# Side-chain substitutions in a nanobody against a fungal WD-like protein

The target was a WD-like domain-containing protein from Sordariomycetes, possibly just one domain of it. Its binding site was mostly helical, with Tyr52 and Phe97 offering aromatic surfaces among the polar Asn49, Asn98 and Asn101, the acidic Glu53 and the basic Arg100.

Target sequence: MKLNAIIPLLAWSASAAVIKPDSDTVVLGRRDTYTCNTAHYPSNPNDCNGLYEDIASGTAYANLETASPRTLRRGTCFVSWSDNVVGHSRDLLPYIFNLRNSCIFGQRKSGIVKDVHLYGQSKATAICLSNRGTGCRN

Starting nanobody: QVQLVESGGGLVQPGRSLRLSCAASGYSVRNFPMAWYRQAPGKQRELVASIFSSGSTKYADSVKGRFTISRDNGKNTVYLQMNSLKPEDTAVYYCNVYGTNYWGQGTQVTVSS

Computed backbone of the complex, before any changes:
Amino acid sequence: MKLNAIIPLLAWSASAAVIKPDSDTVVLGRRDTYTCNTAHYPSNPNDCNGLYEDIASGTAYANLETASPRTLRRGTCFVSWSDNVVGHSRDLLPYIFNLRNSCIFGQRKSGIVKDVHLYGQSKATAICLSNRGTGCRN
Amino acid sequence: QVQLVESGGGLVQPGRSLRLSCAASGYSVRNFPMAWYRQAPGKQRELVASIFSSGSTKYADSVKGRFTISRDNGKNTVYLQMNSLKPEDTAVYYCNVYGTNYWGQGTQVTVSS
């Protein structure tokens, strides 16, 4: 197996050939268009920092395909997704990062990214970062 | 735009020390966990150290007691202090926003007599 920069964020990959960090793909490339909204902004936006770290450490976990409801929370901050897609909550982290950076901290707004295809799968999901665990629609 | 720039790598003798720096822009290191990874030739990239917004740290067993991750929120910079370096520490070291595909370009550390 090539080691993908994302795959073993916490673990040594045993089977894939490494995708060498490509100097041409400085990780600053734009991924998806994020939409920020004035509604549903978390009353304590620092809870989104804690949520990110809970997911990163494994303290908060969900299987994206089977979880019901499709959300995780820390205090006033929720990440939610609109569809049963193959994936795990750690796969949400790059999107949470961008939503926090662009919407929560950048504009003091909640946020959504639509049409996300994890692992290149055909089924898409929206991902929302807000003060509620519902209303995330693709 | 998120950028991570590593520096401080070089050629050193076994038992010596180096300090790596990761200057970040486009976001605040205060708000996100940060990590150092390394990749030796022909091997998979491995996590070396991580630091969380709380200041909590974690280390690979192979570097515990020798390496220290830290950050300076005012300079928006993350550091890896590497003491008692061994030939097996030879690798390209990468800074990463933990949980994302945001990586620096890496800095080479070579430990050789």

All structures and binding effects here were computed, not observed. Numbering runs sequentially along each chain, without an antibody scheme. Every substitution was made in the binder, beginning with the starting design as the running best.

## Step 1: phenylalanine 52 to leucine and tyrosine 98 to histidine

Of the running best and this variant, the better predicted binder was the running best. Phe52 in CDR2 had rested against target Glu53, while Tyr98 in CDR3 had touched target Ala56 and formed a backbone hydrogen bond with target Tyr52. The variant had no reliable pose. Both replacements were smaller and may have covered the helix less well.

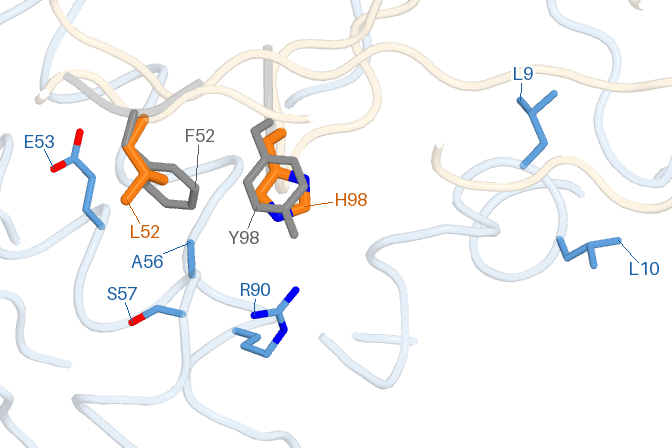
Leu52 and His98 near target Glu53, Ala56 and Ser57, with old side chains gray, new ones orange and target residues blue. These views use one predicted model apiece and draw its polar contacts as dashes; the description keeps to bonds found in a majority of the models.

## Step 2: serine 54 to tyrosine

With tyrosine engineered into this CDR2 position, the binder was predicted to be a looser partner. Ser54 had only grazed target Glu53, and the variant could not be placed with confidence. So marginal a contact did not explain the loss.

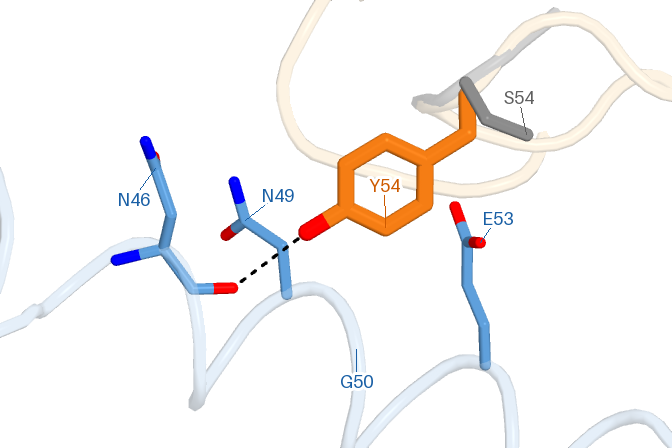
Serine 54 to tyrosine, near target Asn49 and Glu53.

## Step 3: glycine 26 to glutamate and asparagine 31 to valine

After these CDR1 substitutions, the binder showed a large loss in predicted affinity. Gly26 had hydrogen-bonded through its backbone to target Asn101, and Asn31 had bonded to target Asn49. No dependable pose emerged. Valine has no polar side chain and glutamate restricts the backbone more than glycine, so either could have been responsible.

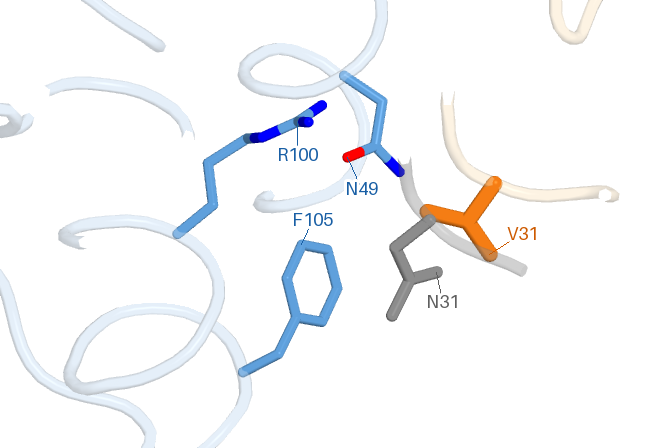
Asparagine 31 to valine, near target Asn49 and Arg100.

## Step 4: phenylalanine 32 to tryptophan and tyrosine 98 to arginine

This pair amounted to a large loss for predicted binding. Phe32 in CDR1 had nestled among target Tyr52, Phe97 and Arg100, and the variant's placement was uncertain. Tryptophan may have fitted that space poorly, or arginine may have been ill suited to the nonpolar contact with target Ala56.

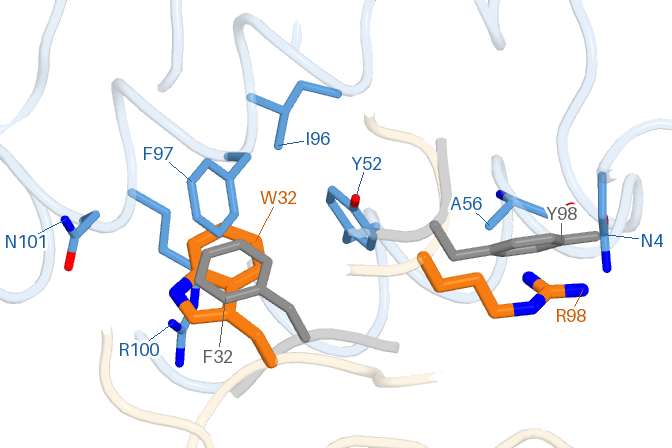
Trp32 and Arg98 near target Tyr52, Ala56, Phe97 and Arg100.

## Step 5: serine 53 to aspartate

Between the running best and the Asp53 variant, the prediction favored the running best by far. Ser53 in CDR2 had held target Glu53 through both backbone and side-chain hydrogen bonds. Aspartate replaced a hydroxyl donor with a negative charge beside another carboxylate, a likely reason why no convincing pose was found.

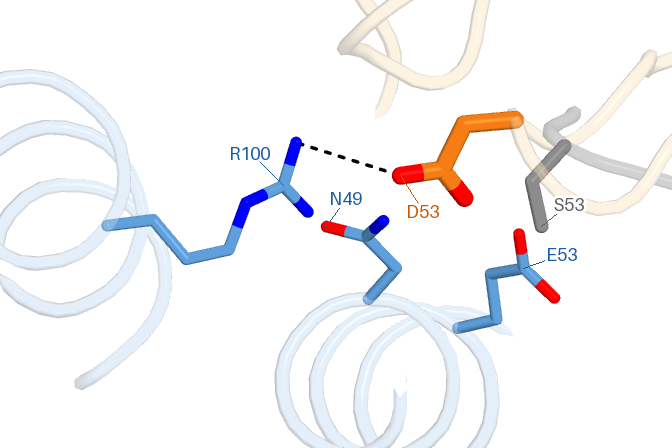
Serine 53 to aspartate, near target Asn49 and Glu53.

## Step 6: asparagine 31 to aspartate

With aspartate at position 31, the binder was predicted to be a tighter partner, and it became the running best. Asp31 kept the hydrogen bond to target Asn49, packed against target Asn49 and Arg100, and formed a salt bridge with the arginine. The pose moved, costing Gly26 its bond to target Asn101 and Tyr102 its contact with target Leu28. Adding a complementary charge in nearly the same shape apparently outweighed those losses.

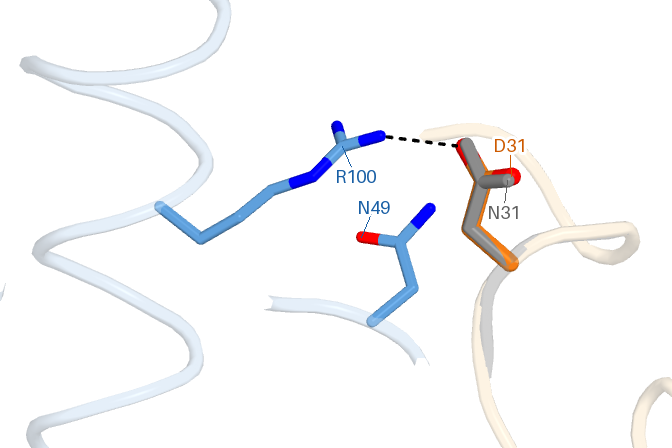
Asparagine 31 to aspartate beside target Asn49 and Arg100, with the old binder laid onto the new pose.

## Step 7: proline 33 to asparagine

After this substitution, predicted affinity fell far below that of the running best. Pro33 in CDR1 had lain against target Tyr52 and Glu53, and the variant had no trustworthy pose. Proline supplies a compact nonpolar ring and stiffens the backbone, and asparagine probably replaced neither function.

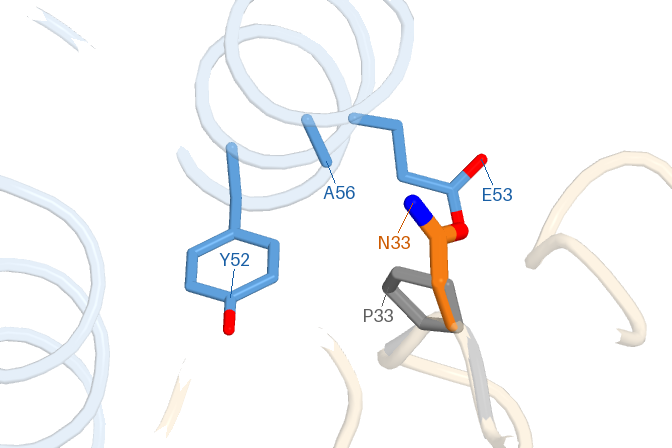
Proline 33 to asparagine near target Tyr52 and Glu53, with the variant laid onto the earlier pose.

## Step 8: valine 97 to tyrosine and threonine 100 to serine

Together, these CDR3 substitutions were a severe setback for predicted binding. Val97 and Thr100 had both touched target Phe97, and the variant could not be positioned reliably. Tyrosine may have crowded that ring while serine withdrew a methyl group from it, but their effects could not be separated.

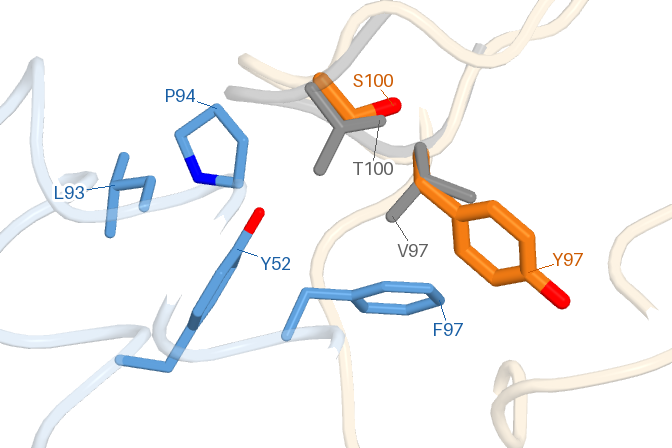
Tyr97 and Ser100 near target Tyr52, Pro94 and Phe97, with the variant laid onto the earlier pose.

## Step 9: tyrosine 27 to alanine

Of the running best and the Ala27 variant, the stronger modelled binder was the running best. Like tyrosine, alanine at this CDR1 position touched target Phe97, but the pose shifted and Asp31 lost its hydrogen bond to target Asn49. The aromatic ring may therefore have helped position the rest of the loop.

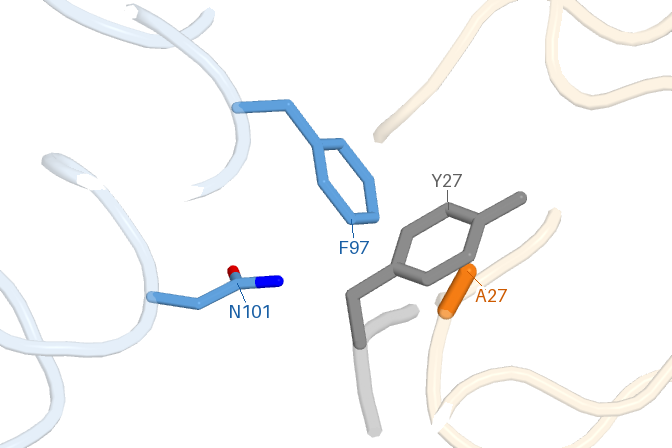
Tyrosine 27 to alanine, near target Phe97 and Asn101.

## Step 10: methionine 34 to glutamine and serine 54 to glycine

With both substitutions installed, the target was predicted to find the binder a tighter partner, and both were carried forward. Position 34 in CDR1 made no lasting target contact before or after, and Gly54 merely brushed target Glu53, as serine had. The pose adjusted so that Phe32 also reached target Asn101. Any benefit was probably indirect and could not be assigned to either substitution.

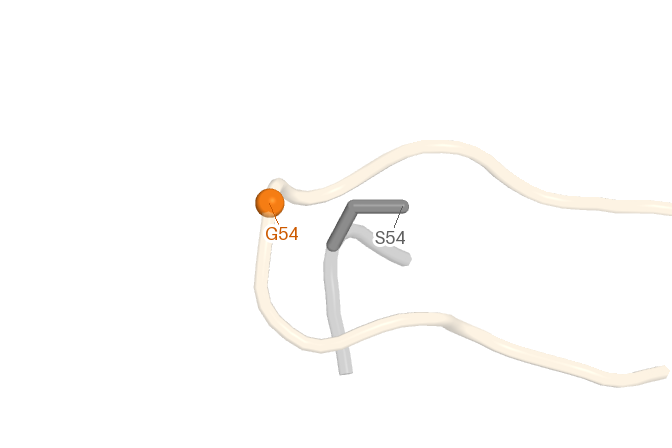
Serine 54 to glycine, with no target residue close enough to draw.

## Step 11: tyrosine 27 to threonine

After this substitution, the binder showed a steep loss in computed affinity. Tyr27 had leaned on target Phe97, whereas the variant yielded no credible pose. As with alanine, losing the ring was a plausible cause, although the contacts did not explain why threonine cost more.

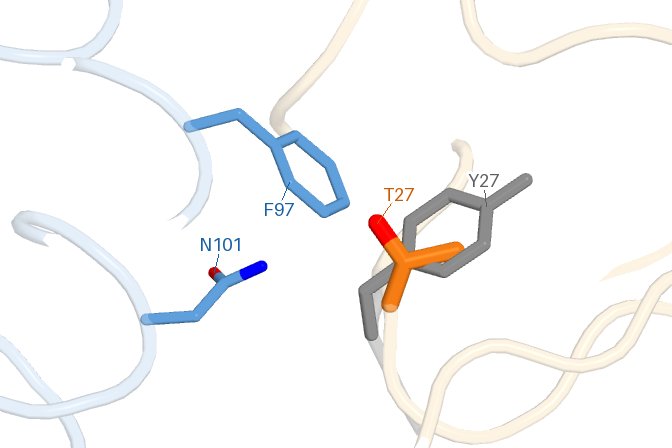
Tyrosine 27 to threonine near target Phe97 and Asn101, with the variant laid onto the earlier pose.

## Step 12: serine 53 to leucine

Leucine here was a large loss for predicted binding, and the pose was unresolved. Its side chain could not replace serine's hydrogen bond to target Glu53. Since acidic and nonpolar replacements had both fared badly, the small hydroxyl donor itself seemed to matter.

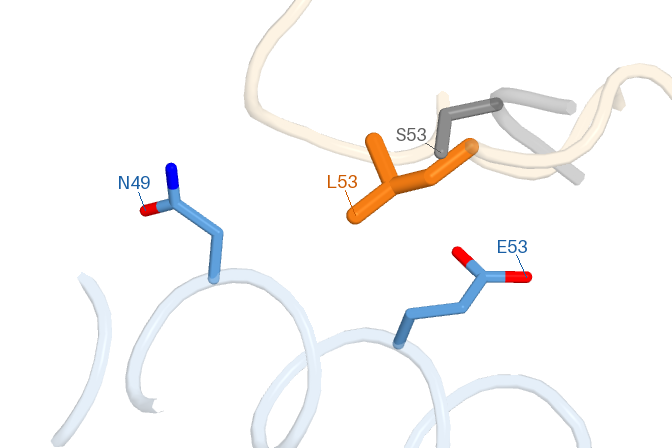
Serine 53 to leucine, near target Asn49 and Glu53.

## Step 13: phenylalanine 32 to aspartate and phenylalanine 52 to valine

Of the two designs, the running best was much the better predicted binder. Phe32 had contacted target Tyr52, Phe97, Arg100 and Asn101, and Phe52 had covered target Glu53 and Ser57. The variant lacked a dependable pose. Placing a carboxylate among aromatic rings may have been costly, as may shortening the side chain at 52.

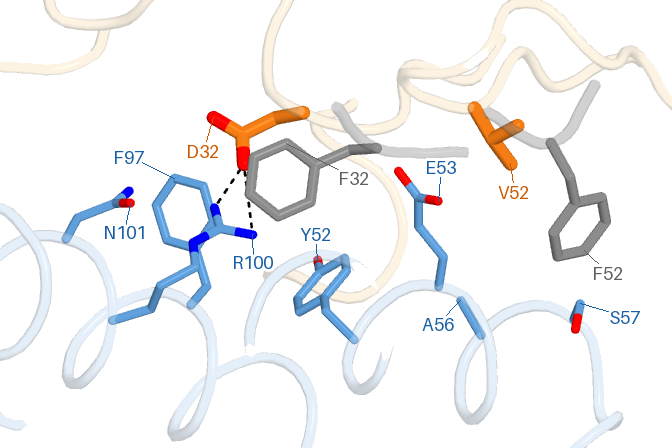
Asp32 and Val52 near target Tyr52, Glu53, Ser57, Phe97 and Arg100.

## Step 14: tyrosine 27 to leucine and asparagine 101 to arginine

Carrying this pair, the binder was expected to be a far looser partner. Tyr27 had contacted target Phe97, while the binder's Asn101 in CDR3 had no persistent target contact. No reliable pose emerged. The result fitted a preference for tyrosine at 27, though the arginine could have contributed.

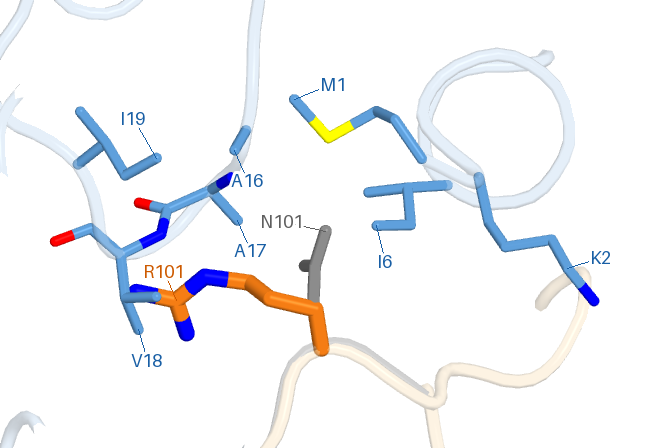
Asparagine 101 to arginine near target Met1, Lys2 and Ile6, with the variant laid onto the earlier pose.

## Step 15: phenylalanine 32 to valine and glycine 54 to lysine

After these substitutions, the binder showed a gain in predicted affinity and became the running best. Val32 retained the contacts with target Tyr52, Phe97 and Arg100, but not Asn101. Where glycine had skimmed target Glu53, Lys54 lay near the like-charged target Arg74, normally an unfavorable arrangement. The pose shifted, restoring the Gly26 backbone bond to target Asn101, while Asp31 lost its packing against target Arg100 but kept the salt bridge. Valine may have let CDR1 seat better, though neither substitution was tested alone.

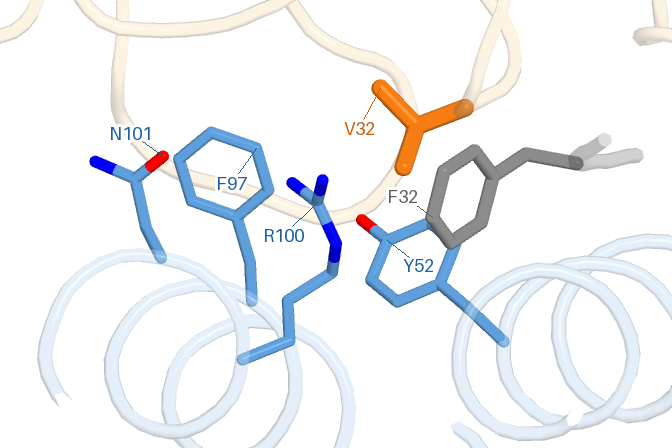
Phenylalanine 32 to valine, near target Tyr52, Phe97, Arg100 and Asn101.

## Step 16: valine 32 to leucine

Leucine at 32 proved a large loss for modelled binding. Valine had fitted among target Tyr52, Phe97 and Arg100, but the variant could not be placed confidently. Size alone was no explanation, since the larger phenylalanine had been accommodated earlier. Side-chain shape perhaps mattered more.

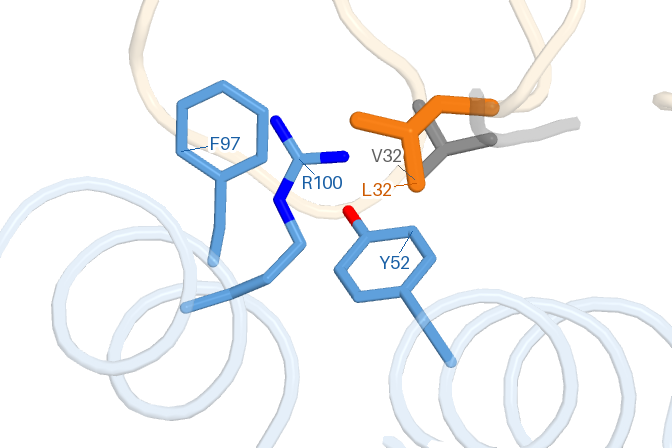
Valine 32 to leucine, near target Tyr52, Phe97 and Arg100.

## Step 17: aspartate 31 to arginine and threonine 100 to serine

Between the running best and this variant, the better predicted binder was the running best. Arg31 gave up the contact with target Asn49 and the salt bridge to target Arg100, hydrogen-bonding to target Asn46 instead. Ser100 exchanged packing against target Phe97 for a backbone hydrogen bond with target Tyr52. In the altered pose, the binder's Asn101 reached target Pro94, but Val32 left target Tyr52 and Phe52 left target Ala56. The new contacts apparently did not repay the lost charge pairing and packing.

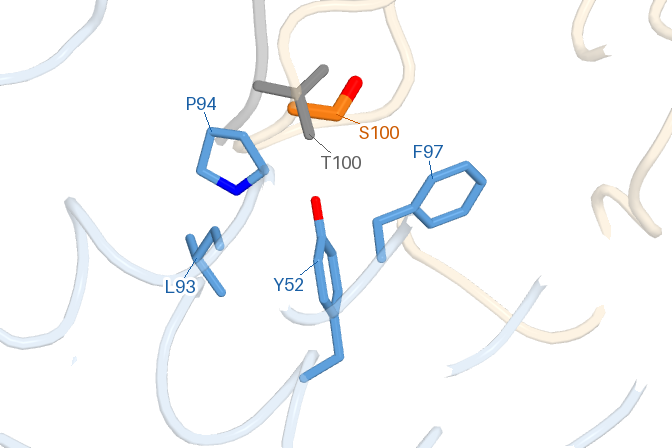
Threonine 100 to serine, near target Tyr52, Pro94 and Phe97.

## The final design

The best design overall came from step 15 and carried Asp31, Val32, Gln34 and Lys54. It was predicted to bind far better than the starting nanobody, with a confidently modelled interface.

Final sequence: QVQLVESGGGLVQPGRSLRLSCAASGYSVRDVPQAWYRQAPGKQRELVASIFSKGSTKYADSVKGRFTISRDNGKNTVYLQMNSLKPEDTAVYYCNVYGTNYWGQGTQVTVSS

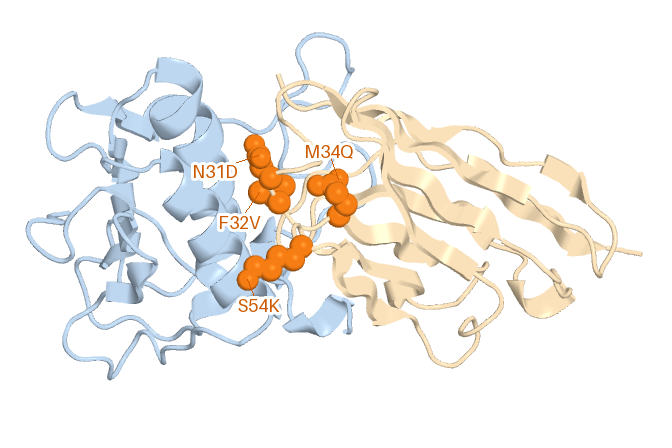
The final complex, with the target pale blue, the binder pale orange and side chains that differ from the start as orange spheres.

## What the target wants from a binder

The predictions favored nonpolar cover for the target's two aromatic rings. Target Phe97 was surrounded by binder Val2, Tyr27, Val32, Val97, Thr100 and Tyr102, and target Tyr52 was met by Val32 and Pro33. Tyrosine was preferred at binder position 27 and proline at 33, while 32 accepted valine or phenylalanine. The binder's Phe52 and Tyr98 also appeared worth keeping against the helix bearing target Ala56, although they were only changed in pairs.

Around this core, the predictions favored matched polar partners: aspartate at binder position 31 for target Arg100, and serine at 53 for target Glu53. Hydrogen bonds from Gly26 to target Asn101, Tyr98 to target Tyr52 and Tyr102 to target Asn98 completed the interface. The separate value of Gln34 and Lys54 remained uncertain.

The models argued against a small replacement at binder position 27, leucine at 32, asparagine at 33, aspartate or leucine at 53, and tyrosine at 54. With less certainty, because they were tested in pairs, they also disfavored valine or arginine at 31, tryptophan or aspartate at 32, and changes to the CDR3 residues facing target Phe97.